Designing a nanobody against holo-[acyl-carrier-protein] synthase

This site on bacterial holo-[acyl-carrier-protein] synthase mixes greasy side chains with charges of both signs, spread over helices, strands and loops. A binder has to cover the nonpolar surface without stranding a charged group away from water or a partner. All structures and binding changes here come from computation, and none has been measured.

Target sequence: MIHGIGTDIVKISRIERSLQRTEGFAEKIFVSGEIEYCASKAYPAQHFAANFAMKEAFIKAFGISSAPGMRFHDFALRHYDDGRPFIELGGATKKLFDEKKLKTAHVSISHDTDYAVAFVVIEC

Starting nanobody, numbered sequentially along the chain: QVQLQESGGGLVQAGGSLRLSCAASGHTSSIAIVGWFRQAPGKEREFVGAILLALDRTSYADSVKDRFTISRDNAKNTVYLEMNNLKPEDTAVYYCAAATENYAPGSFESDYAYWGQGTQVTVSS

Structure prediction before any mutation:
């Protein structure tokens, strides 16, 4: 059964500007594993934008009126060895997820030169 | 050590527009999110919208979506709430609030540590 669906589209240039202009931006939004992954890519801003799009899509799928105390650091985009993405939950967000008896948050990512998009489905 | 001050409230006719300002002072570099809340007479304070300052990423309550816009001044510690097509049910005291953590989406009062005193908005029919 589906608890919720969320999608988000992120303009890559906005992420790139924030990475360049805002001291500590990456650390404020992303966990160290996400930063290491994105920084390893030929075009890091593209992957940072995809990670941010995932975070926004997850919030929408979870429901903004149901997430007191949810922080951006509570959930991270990770990758299996074959490159497929998955969402790792922690902190207050993991507790809320479990309290609501939710099963799995599925994610799909796509991007081109200008935009990154994420699609999240939370099953229950 | 963040202080917030709202301004720009007043009386406006239904269908009209108003812009509220939230000026921040003190340790403003620590602010991650600015939120707007409102409290109508006899009602609980409710979420209106928020902005993640690092990205100018906005979110809104369904009741004000497409009518209200949050923005900020490039050079200033000021966040704006532009309210268009105002309705009598928008009558409330409007509060701005600040959080130092990057809450997502920041739609709960409990996410915010610093609050302004509020500014009255009255929409006449």
């Amino acid at each position: 059964m589906i608890h919720g669906i969320g999608t988000d589209i992120v303009k890559i240039s906005r992420i790139e500007r924030s990475l360049q202009r805002t001291e500590g931006f990456a650390e404020k939004i992303f966990v160290s594993g996400e930063i290491e992954y994105c920084a390893s890519k030929a075009y890091p801003a593209q992957h940072f934008a995809a990670n941010f799009a995932m975070k926004e899509a997850f919030i929408k799928a979870f429901g903004i009126s149901s997430a007191p105390g949810m922080r951006f650091h509570d959930f991270a985009l990770r990758h299996y060895d074959d490159g497929r993405p998955f969402i790792e939950l922690g902190g207050a967000t993991k507790k809320l997820f479990d309290e609501k008896k939710l099963k799995t948050a599925h994610v799909s990512i796509s991007h081109d030169t200008d935009y990154a998009v994420a699609f999240v489905v939370i099953e229950c | 050590q963040v202080q917030l001050q709202e301004s720009g409230g007043g009386l406006v006719q239904a269908g009209g527009s108003l812009r509220l300002s939230c000026a921040a002072s003190g340790h403003t570099s620590s602010i991650a999110i600015v939120g707007w809340f409102r409290q109508a007479p006899g009602k609980e304070r409710e979420f209106v919208g928020a902005i993640l300052l690092a990205l100018d990423r906005t979110s809104y309550a369904d009741s004000v979506k497409d009518r209200f816009t949050i923005s900020r001044d490039n050079a200033k510690n000021t966040v704006y709430l532009e309210m268009n097509n105002l309705k009598p049910e928008d009558t409330a005291v409007y509060y701005c609030a600040a959080a130092t953590e990057n809450y997502a989406p920041g739609s709960f009062e409990s996410d915010y540590a610093y609050w302004g005193q509020g500014t009255q908005v009255t929409v006449s029919s």

At the start, the nanobody's CDR2 uses Leu52, Ala54 and Leu55 to cover the target's Phe25, Phe52 and Phe72, while its Arg57 forms a salt bridge with target Asp8. CDR3 runs along the target from Ile59 to Gly69. Each candidate is made from the baseline, the best design so far, and compared with it. Substitutions are always in the nanobody.

1. Y103R, in CDR3, is predicted to destabilize the complex severely. Tyr103 only grazes the target's Arg71 and Phe72, and the arginine variant cannot be placed reliably. A positive charge beside Arg71 may be unwelcome, as may the loss of the ring.

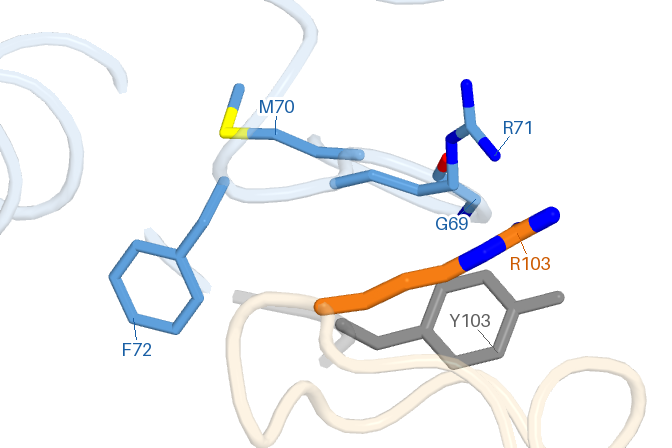
Y103R laid onto the earlier pose near target Gly69, Met70, Arg71 and Phe72, with the old side chain gray, the new one orange and target residues blue. Only one of the repeated predictions is pictured each time, with dashes for its possible hydrogen bonds; the text goes by what most predictions agree on, which may be fewer bonds.

2. A104E is also predicted to destabilize the complex severely. Ala104 lightly touches target Ile59, Met70, Arg71 and Phe72. The variant's position is uncertain, but these mostly nonpolar surroundings would probably repay a carboxylate poorly for the water it sheds.

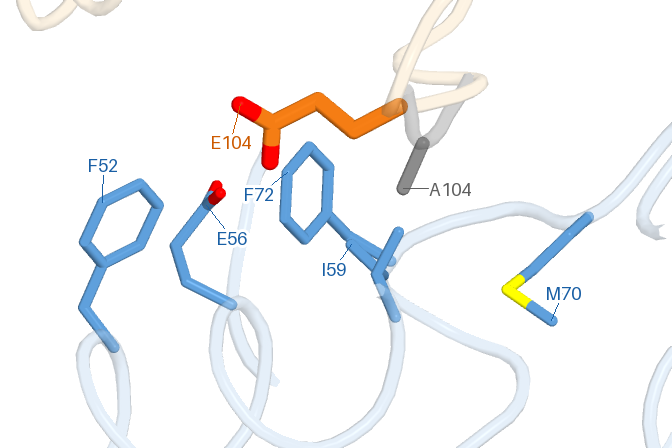
A104E laid onto the earlier pose among target Glu56, Ile59, Met70 and Phe72.

3. D56G in CDR2 and N102Y in CDR3 together are predicted to destabilize the complex. Asp56 brushes target Arg14, and Asn102 brushes Lys28 and Arg71. With no dependable pose for the variant, the contacts cannot say which substitution is responsible.

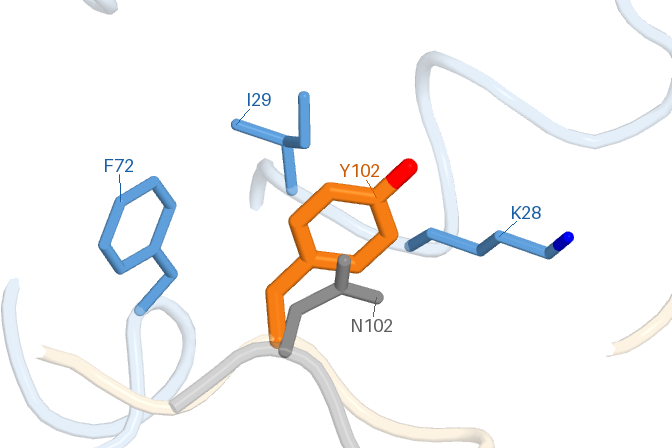
N102Y near target Lys28, Ile29 and Phe72.

4. With L52V, predicted stability drops sharply. Leu52 rests against the target's Phe52 and Phe72. Valine is shorter and may fail to reach them in this design, though the variant's placement is too uncertain to confirm that.

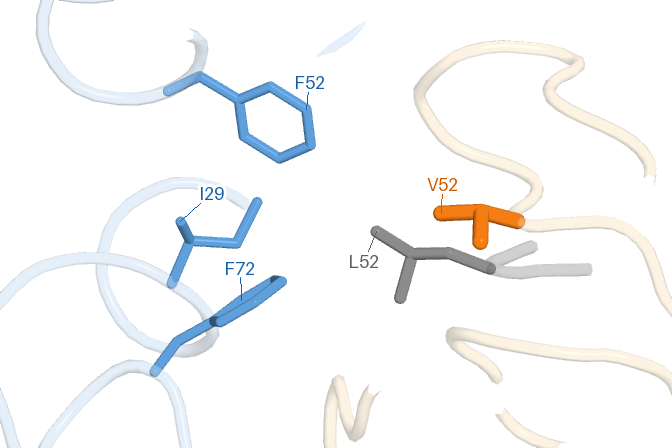
L52V near target Ile29, Phe52 and Phe72.

5. Combining G106R and S110E is predicted to destabilize the complex greatly. Gly106 has no persistent partner, and Ser110 only skims target Pro68. The variant yields no trustworthy pose to explain the loss, and the starting design remains the baseline.

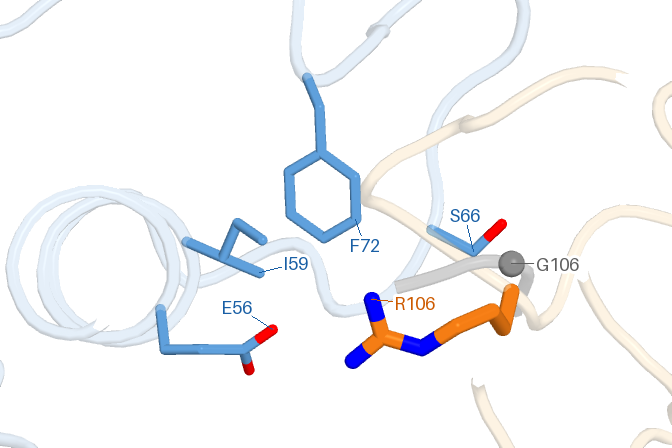
G106R near target Glu56, Ile59, Ser66 and Phe72.

6. N102Y with P105S is predicted to stabilize the complex, and the pair enters the baseline. Where asparagine made glancing contact, Tyr102 lies against target Lys28 and Ile29 and forms a backbone-to-backbone hydrogen bond with Phe72. Ser105 keeps proline's contact with target Ile64 but gives up Ile59. The nanobody's Glu101 gains contact with Arg71, while CDR2 loses some packing and its bridge to Asp8. N102Y also appeared in candidate 3, so its value may depend on the accompanying substitution.

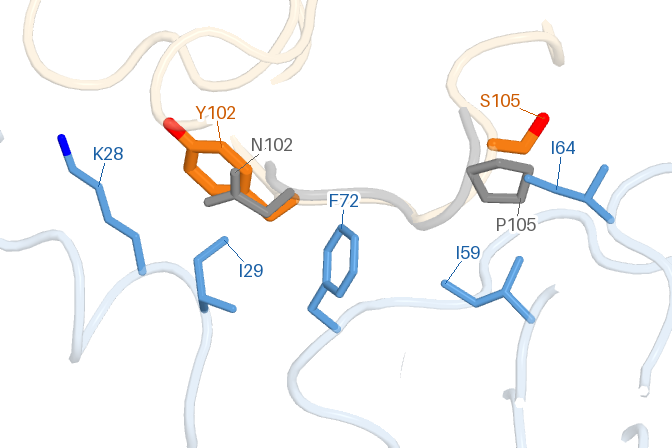
N102Y and P105S with target Lys28, Ile29, Ile59, Ile64 and Phe72.

7. The pair L52I and F108K is predicted to destabilize the complex. Ile52 hardly reaches target Phe72, which leucine covered, and Lys108 retains Pro68 but loses phenylalanine's contact with Ala67. Either loss of nonpolar contact could contribute.

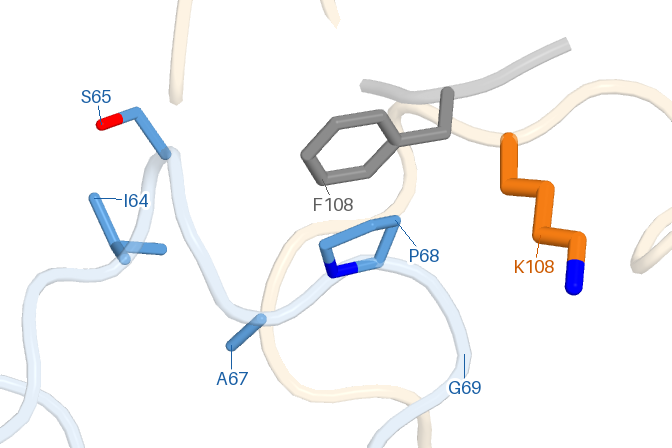
F108K beside the target stretch from Ile64 to Gly69.

8. A large destabilization is predicted for E101Q with Y103L. The salt bridge from Glu101 to target Arg71 becomes a hydrogen bond from neutral glutamine. Leu103 still meets Gly69 but loses tyrosine's contact with Arg71. Both substitutions loosen the hold on one arginine, which plausibly outweighs new hydrogen bonds to the backbone of target Ala67 and Gly69.

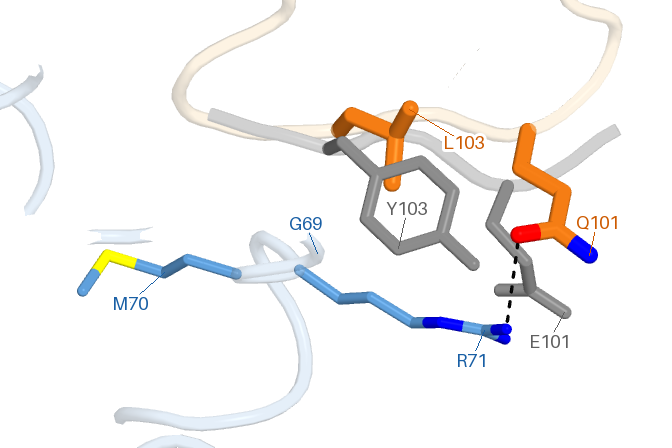
Y103L and E101Q with target Gly69, Met70 and Arg71.

9. L55Q and R57K, both in CDR2, are predicted to destabilize the complex. Gln55 keeps target Phe25 and Phe52 and gains a backbone hydrogen bond to Arg14, but lets go of Ile29 and Phe72. Lys57 preserves arginine's salt bridge to target Glu56. A polar amide on the hydrophobic patch is a plausible cause, although neither substitution is tested alone.

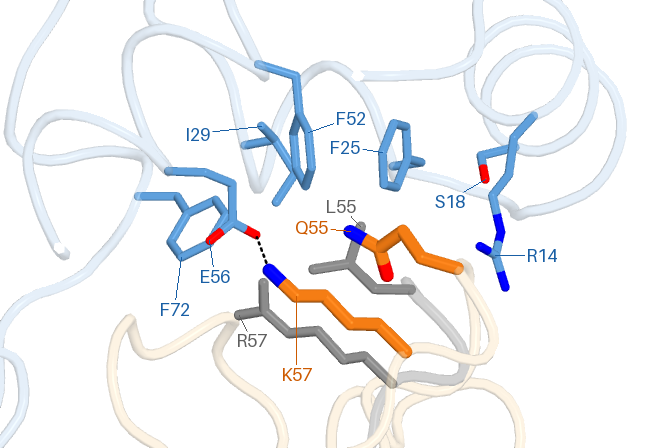
L55Q and R57K with target Arg14, Phe25, Ile29, Phe52, Glu56 and Phe72.

10. L52P leaves predicted stability about the same and is not kept. Proline loses leucine's contact with target Phe72, while the nanobody's Ala54, Thr100 and Asp111 gain contacts with Thr22, Lys28 and Gly69, respectively. Those gains may compensate, or position 52 may matter less here than in the starting design, where valine was costly.

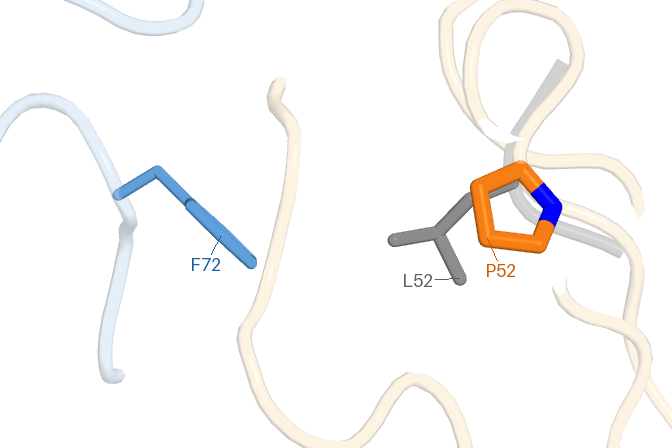
L52P near target Phe72.

11. Y103A is predicted to destabilize the complex heavily. Tyr103 lies against target Gly69 and Arg71, whereas alanine only grazes Met70 and Phe72, and the nanobody's Glu101 also loses its packing against Arg71. Arginine, leucine and alanine all appear here in poorer candidates, suggesting that a flat aromatic ring suits this loop.

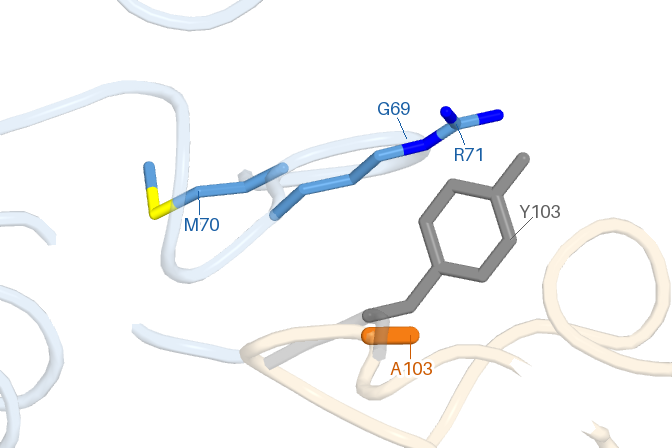
Y103A with target Gly69, Met70 and Arg71.

12. S105N makes no appreciable difference to predicted stability, so serine stays. Asparagine keeps the contact with target Ile64 and adds a hydrogen bond to its backbone. That bond may merely replace one to water.

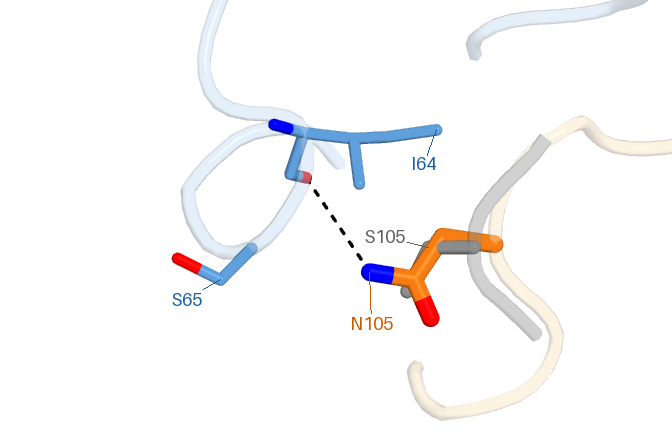
S105N beside target Ile64 and Ser65.

13. G106R alone is predicted to stabilize the complex and joins the baseline. Where glycine had no partner, arginine forms a salt bridge with target Glu56, a likely source of the gain. The nanobody's Arg57 also regains Asp8, its Ala104 settles against Phe72, and its Phe108 reaches Ser66. Candidate 5 carried this same substitution, but alongside S110E and without Tyr102 and Ser105.

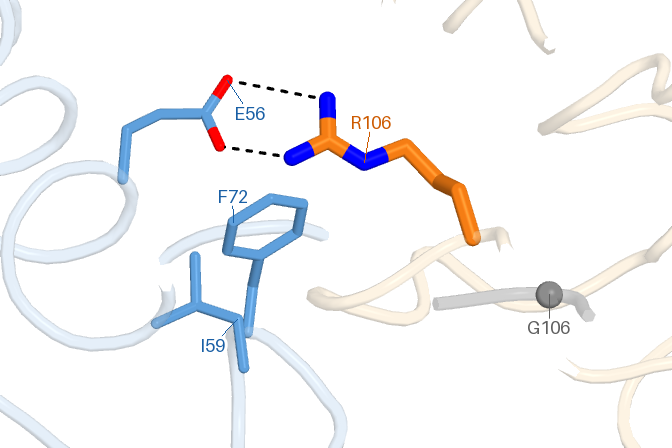
G106R with target Glu56, Ile59 and Phe72.

14. L55R with F108Q is predicted to destabilize the complex greatly. Arg55 gains a salt bridge to target Asp8 and a hydrogen bond to the Ile9 backbone, but abandons leucine's contacts with Ile15 and Phe25. Gln108 holds none of the stretch from Ser65 to Pro68 that phenylalanine covered. The pose shifts and CDR3 loses further contacts. The new polar bonds apparently cannot make up for the lost packing.

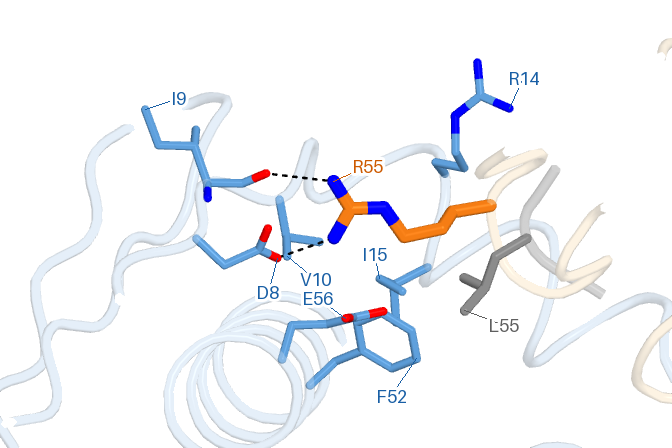
L55R with target Asp8, Ile9, Arg14, Ile15 and Phe52.

15. For Y102L, the prediction is a less stable complex. Leucine retains target Lys28, Phe72 and the backbone hydrogen bond, but loses Ile29, and the nanobody's Leu52 slips off Phe72. This single substitution suggests that tyrosine's larger ring contributes something of its own.

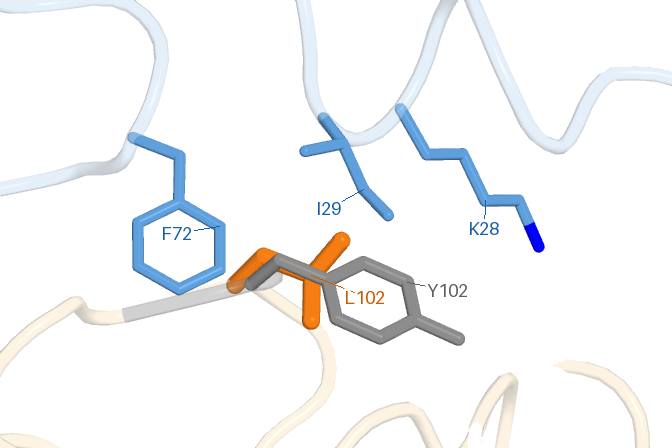
Y102L with target Lys28, Ile29 and Phe72.

16. A54Y with A104M leaves the complex about as stable in the prediction, and neither is retained. Tyr54 keeps the backbone hydrogen bond to target Ser18 but trades Phe25 for Thr22. Met104 keeps alanine's contacts and adds target Lys55, Arg71 and Phe75. There seems to be room for a longer uncharged side chain at 104, though the two effects could be cancelling.

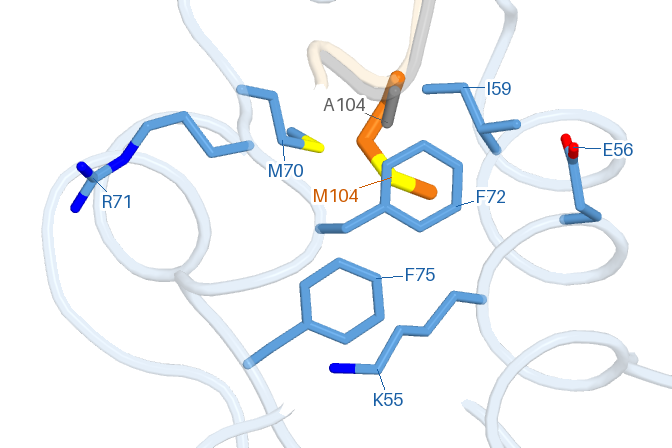
A104M among target Lys55, Ile59, Met70, Arg71, Phe72 and Phe75.

17. S110E is predicted to stabilize the complex and is carried forward. Ser110 had no lasting contact, whereas Glu110 rests against target Pro68, as the nanobody's Asp111 now does too. Its Leu55 gains Ile29, while Ser105 loses Ile64 and Phe108 loses Ser65. Glu110 forms no salt bridge, so the benefit may come from better seating of the loop.

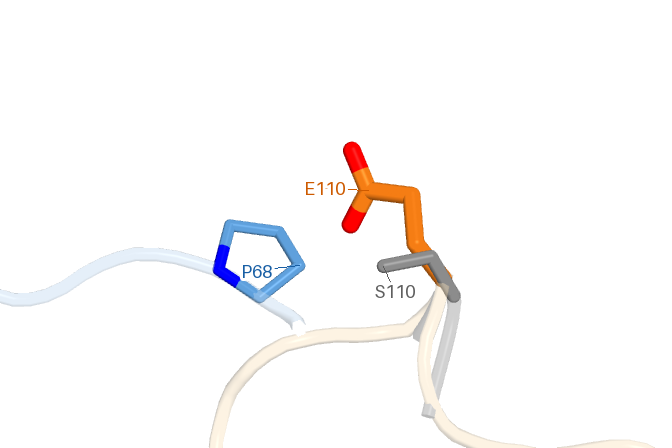
S110E beside target Pro68.

The best design overall carries N102Y, P105S, G106R and S110E. It is predicted to form a far more stable complex than the starting nanobody, with a confidently modelled interface.

Final sequence: QVQLQESGGGLVQAGGSLRLSCAASGHTSSIAIVGWFRQAPGKEREFVGAILLALDRTSYADSVKDRFTISRDNAKNTVYLEMNNLKPEDTAVYYCAAATEYYASRSFEEDYAYWGQGTQVTVSS

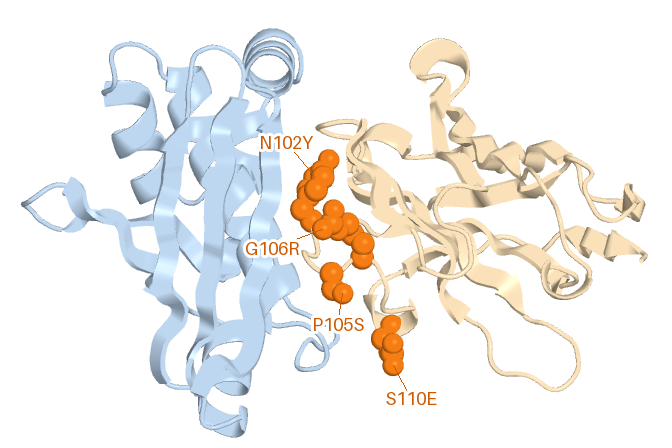
The final complex, with the target pale blue, the nanobody pale orange and side chains that differ from the start as orange spheres.

The predictions favor a binder that covers this target's hydrophobic surface and pairs with the charges around it. In CDR3, they favor tyrosine at 102 against target Lys28, Ile29 and Phe72, and tyrosine at 103 against Gly69 and Arg71. Alanine at 104 fits against Ile59, Phe72 and Phe75, and the backbones of 102 and 104 bond to those of Phe72 and Met70. Arginine at 106 supplies the positive charge for Glu56, and glutamate at 110 joins Asp111 against Pro68.

Support is less direct for the nanobody's Leu55 on the Phe25 patch, Arg57 by Asp8 and Glu56, Glu101 by Arg71, and Phe108 along Ser66 to Pro68, since these were only changed in pairs. Leucine is the safer choice at 52, while 105 accepts serine or asparagine.

The predictions argue against removing the rings at 102 and 103, placing an acid at 104, or using valine at 52, and more tentatively against polar replacements at 55 and 108. They also favor judging substitutions in context: Arg106 and Glu110 are predicted to destabilize the starting complex as a pair, yet each stabilizes it when added in turn after Tyr102 and Ser105.